# Residue swaps in an antibody Fv against janus-B

Target, sex-regulated protein janus-B (janB) from Drosophila pseudoobscura pseudoobscura: MKILNCFSLIGQCAKPILRTYTSPAADLLKLPRVDIKEGKLRYLLLSVYIHGETKHARTVVRGWNTDSHDDIYYKNVRAMEKLGLCTKCLGGGKMDNDESARKIKIHGSCKTFGAANHHKTKEILLSSSKYKNFNITVKK

Starting Fv: VH: EVQLVESGGGLVKPGGSLRLSCAASGFTFSDYSMSWVRQTPEKRLEWVAYISYGGSYTYFPDSVQGRFTISRDNAKNSLYLQMNSLRAEDTAVYYCARETWGDWEGFDYWGQGTTVTVSS VL: DIVMTQTPLSLSVTPGQPASISCKSSQSLLDSDGKTYLNWYLQKPGQSPQLLIYEVSNRFSGVPDRFSGSGSGTDFTLKISRVEAEDVGVYYCMQGTHFPWTFGGGTKVEIK

The site was rich in charge, including target K40, R42, K94, D96, D98, K103 and K105 on strands. Heavy-chain CDR-H2 gathered around target D98, CDR-H3 reached K40 and K105, and light-chain CDR-L1 faced R42, H69 and K94.

All structures and outcomes came from comparing computed models, and none was measured. Numbering is sequential along each chain.

## 1. Heavy-chain 35, 99, 100, 104 and 106

With heavy-chain S to N at position 35, E to Y at 99, T to E at 100, W to L at 104 and G to A at 106, the modelled mutant seemed a slightly stronger binder and became the running best.

Only position 99 steadily touched the target, trading its salt bridge with K40 for a hydrogen bond. Heavy-chain W101 gained packing against target K40 and K94, while heavy-chain D31 lost target K103 and K105. No single swap could be credited.

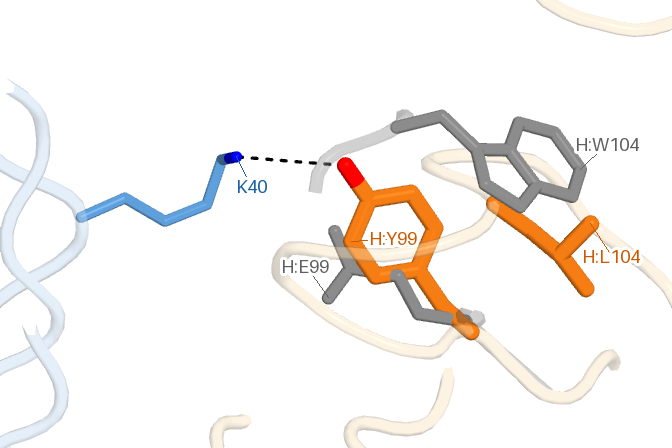
Heavy-chain W to L at 104 and E to Y at 99 with target K40, the old binder overlaid on the new pose (old side chains gray, new orange, target blue). Each close-up shows one of several predicted models, with close polar atoms joined by dashes; the text counts only contacts that most of the models share.

## 2. Heavy-chain 35 and 100

Given heavy-chain N to S at position 35 and E to Y at position 100, the Fv was predicted to bind about as strongly, so the running best stood.

Neither position made steady target contact. Heavy-chain D31 recovered its bonds, but heavy-chain W101 left target K40, possibly an even trade.

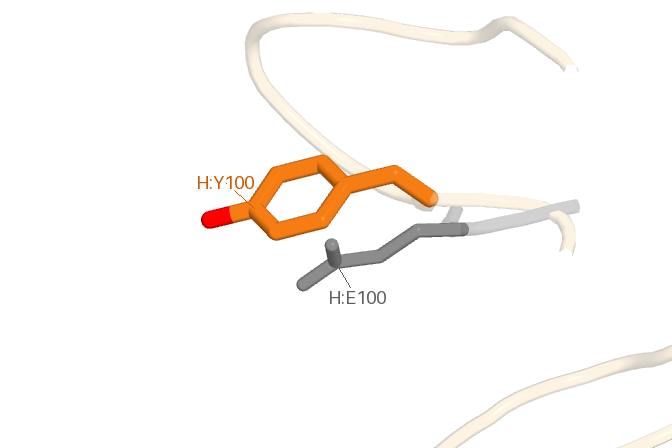
Heavy-chain E to Y at 100, with no target residue close enough to draw.

## 3. Heavy-chain 53 and light-chain 32

Next came heavy-chain Y to Q at position 53 and light-chain S to L at position 32. Predicted binding was far weaker, and both were dropped.

Y53 had lain against target D96, D98, A101, K103 and K105, while S32 hydrogen-bonded to target R42, H69 and K111. The mutant could not be placed reliably. Losing either the broad ring or the small hydroxyl side chain might have been responsible.

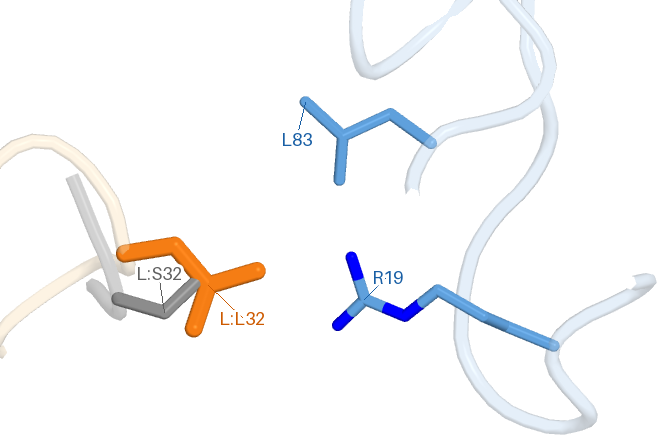
Light-chain S to L at 32 with target R19 and L83, the old binder overlaid on the new pose.

## 4. Heavy-chain 56 and 57

Carrying heavy-chain S to M at position 56 and Y to N at position 57, the modelled complex appeared far less stable and was set aside.

S56 had hydrogen-bonded to target E38, E99 and S100, and Y57 had covered target E38 through K40 while bonding to D96. No trustworthy pose emerged, plausibly because methionine lacks the hydroxyl and asparagine the ring.

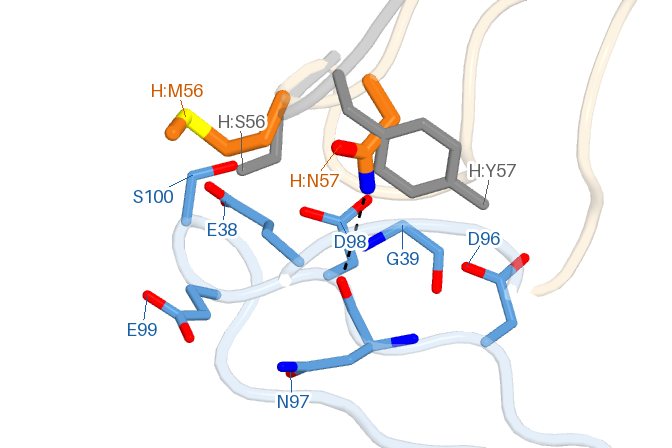
Heavy-chain S to M at 56 and Y to N at 57 with target E38, G39 and D96 through S100.

## 5. Heavy-chain 35, 105 and 109

Heavy-chain N to S at position 35, E to D at position 105 and Y to I at position 109 left an essentially unchanged predicted partner for the target. None was kept.

The shorter D105 lost the salt bridge to target K40 and only grazed H107. The other two positions made no steady contact. Heavy-chain D31 again recovered its bonds, perhaps compensating.

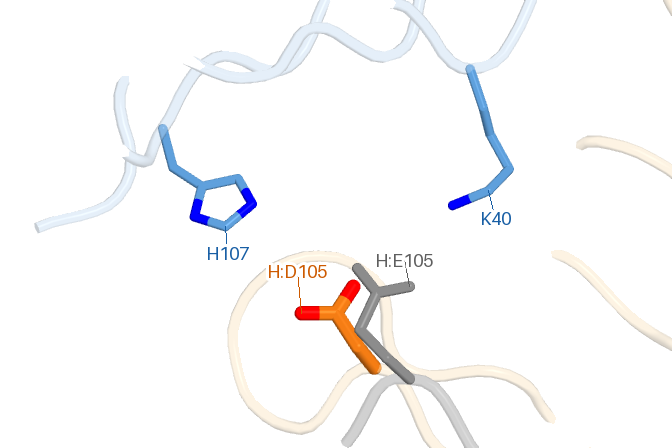
Heavy-chain E to D at 105 with target K40 and H107.

## 6. Heavy-chain 35 and 103

Heavy-chain N to S at position 35 and D to E at position 103 brought a predicted gain in binding and a new running best.

D103 had made no steady contact and E103 merely brushed target H107, which explained little. Heavy-chain D31 regained target K103 and K105, but it had also done so in mutants 2 and 5 without a net gain.

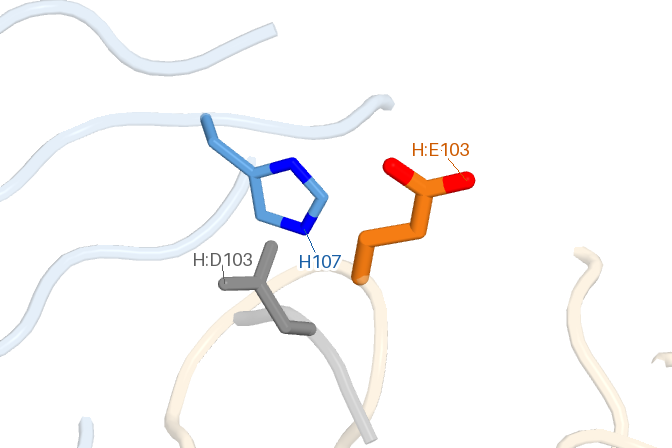
Heavy-chain D to E at 103 with target H107.

## 7. Heavy-chain 100

Modelled alone, heavy-chain E to Y at position 100 seemed to make no difference to binding, so E100 stayed.

Neither residue steadily touched the target, which probably explained why such different side chains were tolerated.

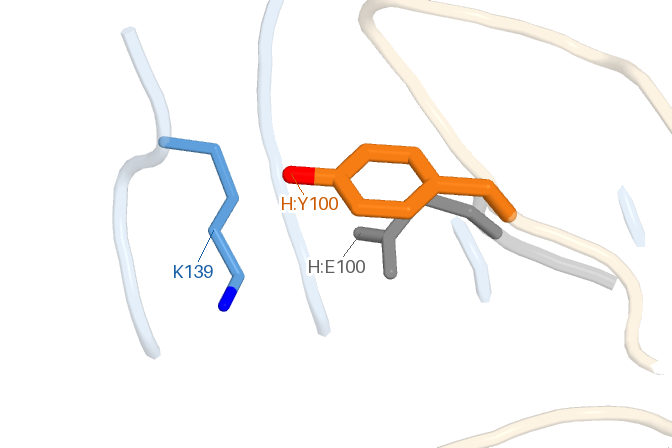
Heavy-chain E to Y at 100 with target K139.

## 8. Light-chain 32 and 99

With light-chain S to T at position 32 and F to Y at position 99, the Fv was expected to bind less strongly and was discarded.

T32 kept all of serine's contacts, whereas Y99 only skimmed target K40, against which F99 had rested. Either the added methyl or the lost packing could have mattered.

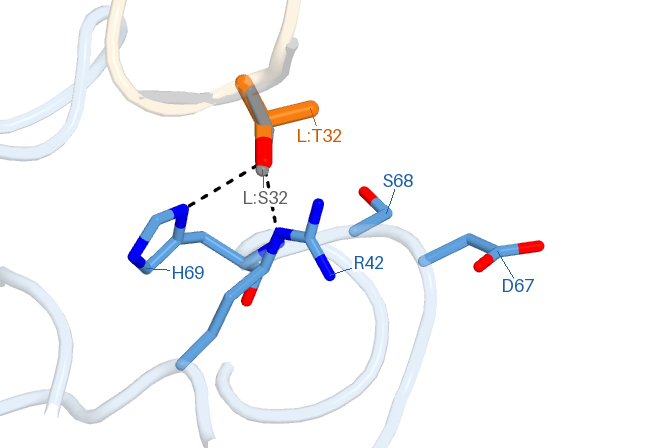
Light-chain S to T at 32 with target R42, D67, S68 and H69.

## 9. Light-chain 99

Light-chain F to Y at position 99 was then evaluated alone. Predicted binding roughly matched the running best, which stood.

Y99 lost steady contact with target K40 at no apparent cost. That implicated light-chain T32, or the pairing, in mutant 8, perhaps because threonine's branch fitted poorly.

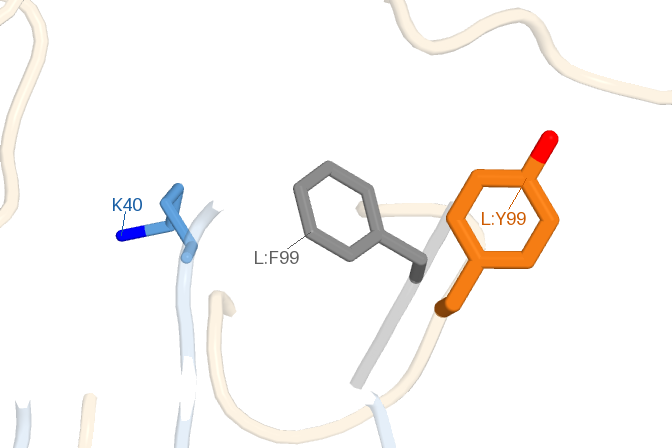
Light-chain F to Y at 99 with target K40.

## 10. Heavy-chain 59

Carrying heavy-chain Y to E at position 59, the computed complex appeared much less stable, so Y59 stayed.

Tyrosine had leaned on target K40 and hydrogen-bonded to its backbone. Glutamate made no steady contact, and the contacts of heavy-chain S56 shifted. An opposite charge apparently could not replace the ring's shape and reach beside this lysine.

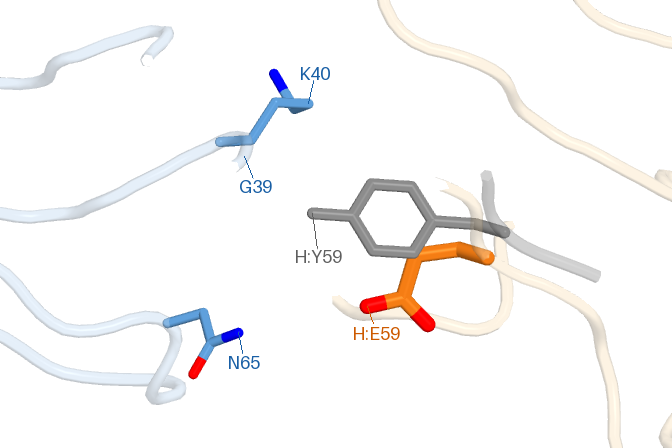
Heavy-chain Y to E at 59 with target G39, K40 and N65.

## 11. Light-chain 97 and 98

Light-chain T to E at position 97 and H to R at position 98 gave the target a tighter predicted partner, which became the running best.

T97 had only grazed target R42, but E97 formed a salt bridge with it. H98 had lacked steady contact, whereas R98 salt-bridged target D67 and bonded to its backbone, despite lying near the like-charged R42. Elsewhere, heavy-chain E100 paired with target K139. Better charge matching plausibly drove the gain.

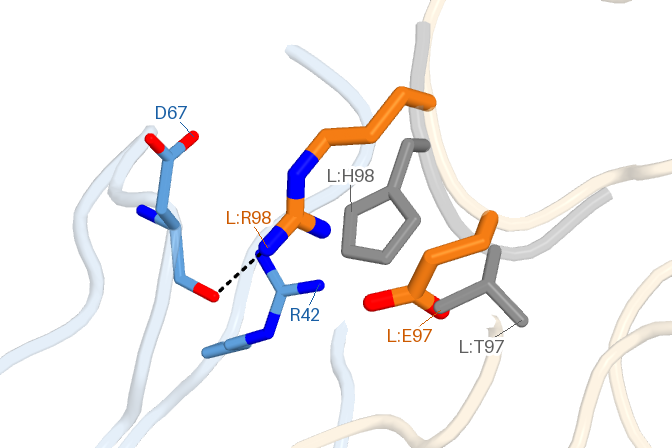
Light-chain T to E at 97 and H to R at 98 with target R42 and D67.

## 12. Heavy-chain 103

Heavy-chain E to Q at position 103 caused a slight loss in predicted binding and was not kept.

Q103 hydrogen-bonded to target K140 instead of brushing H107, while light-chain S32 and Y37 lost bonds to target R42 and K94, respectively. With aspartate also tried here, glutamate's length and charge together may have helped a little.

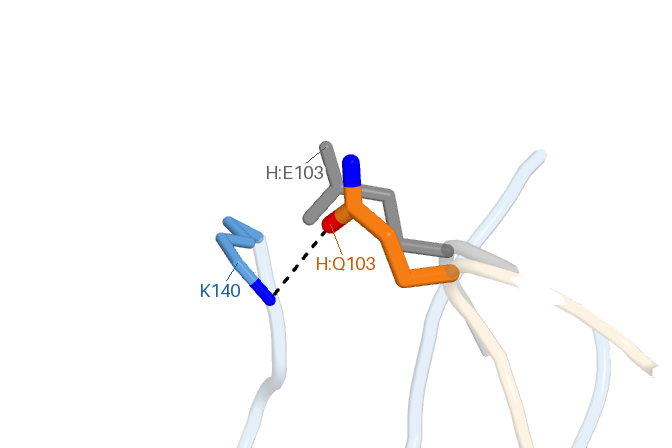
Heavy-chain E to Q at 103 with target K140.

## 13. Light-chain 33 and 34

The mutant with light-chain D to I at position 33 and G to Q at position 34 was modelled as a far weaker binder and dropped.

D33 had salt-bridged target K94, while I33 lay against target R42 and H69 instead. Q34 added a hydrogen bond to target S109, but light-chain D31 also lost its bridge to K94. Stripping these acidic partners from the lysine probably hurt, even though heavy-chain E105 picked it up.

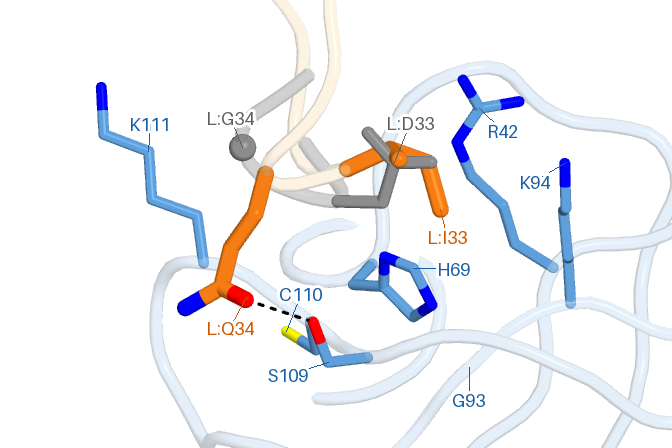
Light-chain D to I at 33 and G to Q at 34 with target residues including R42, H69, K94, S109 and K111.

## 14. Light-chain 96 and 98

After light-chain G to S at position 96 and R to H at position 98, the Fv was predicted to bind about as strongly. The running best stood.

Position 96 made no steady contact either way. H98 gave up target D67 but also removed the like charge beside R42. This hinted that light-chain E97 mattered more in mutant 11, although it was never tested alone.

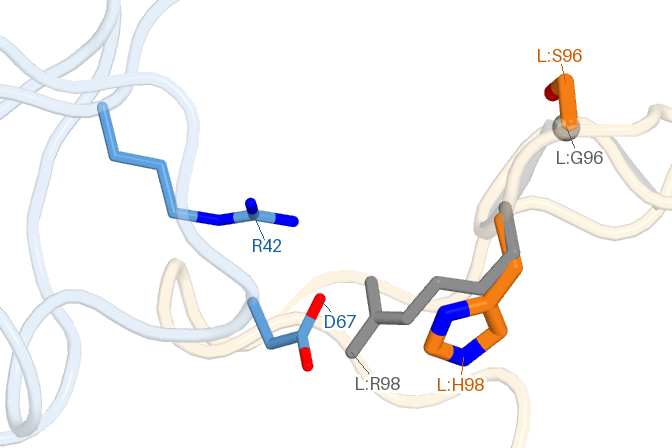
Light-chain G to S at 96 and R to H at 98 with target R42 and D67.

## 15. Heavy-chain 103, light-chain 96 and 99

This mutant combined heavy-chain E to Y at position 103 with light-chain G to S at position 96 and F to Y at position 99. Predicted binding was far weaker, and it was rejected.

E103 had brushed target H107 and F99 had rested against K40, but the new pose was too uncertain to interpret. Both light-chain swaps had appeared in neutral mutants, so suspicion fell on the bulky Y103 or the combination.

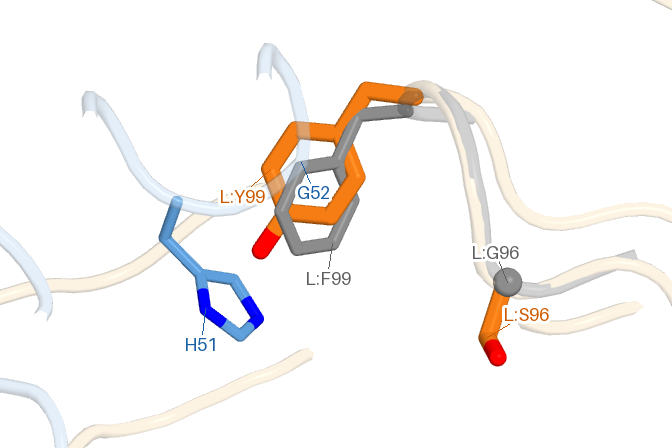
Light-chain G to S at 96 and F to Y at 99 with target H51 and G52, the old binder overlaid on the new pose.

## What the predictions favored

Mutant 11 was the overall best, predicted to bind far better than the start through a confidently modelled interface. Its new residues were heavy-chain Y99, E100, E103, L104 and A106 and light-chain E97 and R98.

Final Fv: VH: EVQLVESGGGLVKPGGSLRLSCAASGFTFSDYSMSWVRQTPEKRLEWVAYISYGGSYTYFPDSVQGRFTISRDNAKNSLYLQMNSLRAEDTAVYYCARYEWGELEAFDYWGQGTTVTVSS VL: DIVMTQTPLSLSVTPGQPASISCKSSQSLLDSDGKTYLNWYLQKPGQSPQLLIYEVSNRFSGVPDRFSGSGSGTDFTLKISRVEAEDVGVYYCMQGERFPWTFGGGTKVEIK

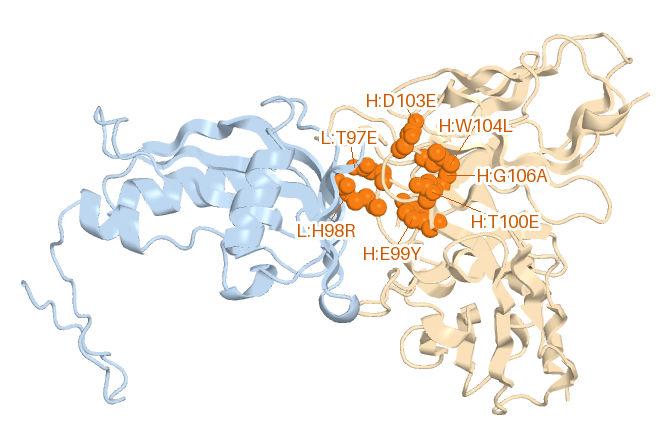
The final complex, with the target pale blue, the binder pale orange and side chains that differ from the start as orange spheres.

On the light chain, the predictions favored acids at 31, 33 and 97 facing target R42 and K94, and a small serine at 32 against target H69. Light-chain 98 and 99 seemed more forgiving.

On the heavy chain, they favored tyrosines at 53 and 57 and serine at 56 around target D96 and D98, although these were only changed in paired swaps. Heavy-chain Y59 was strongly preferred to glutamate, even though its contacts were not steady in the final model. Glutamate suited heavy-chain 103, and heavy-chain W101, never swapped, spread across the target's strands.

The changes to avoid, by these predictions, were replacing the CDR-H2 tyrosines with smaller polar or charged residues, enlarging heavy-chain S56 or light-chain S32, and putting a hydrophobic residue where an acid met target K94.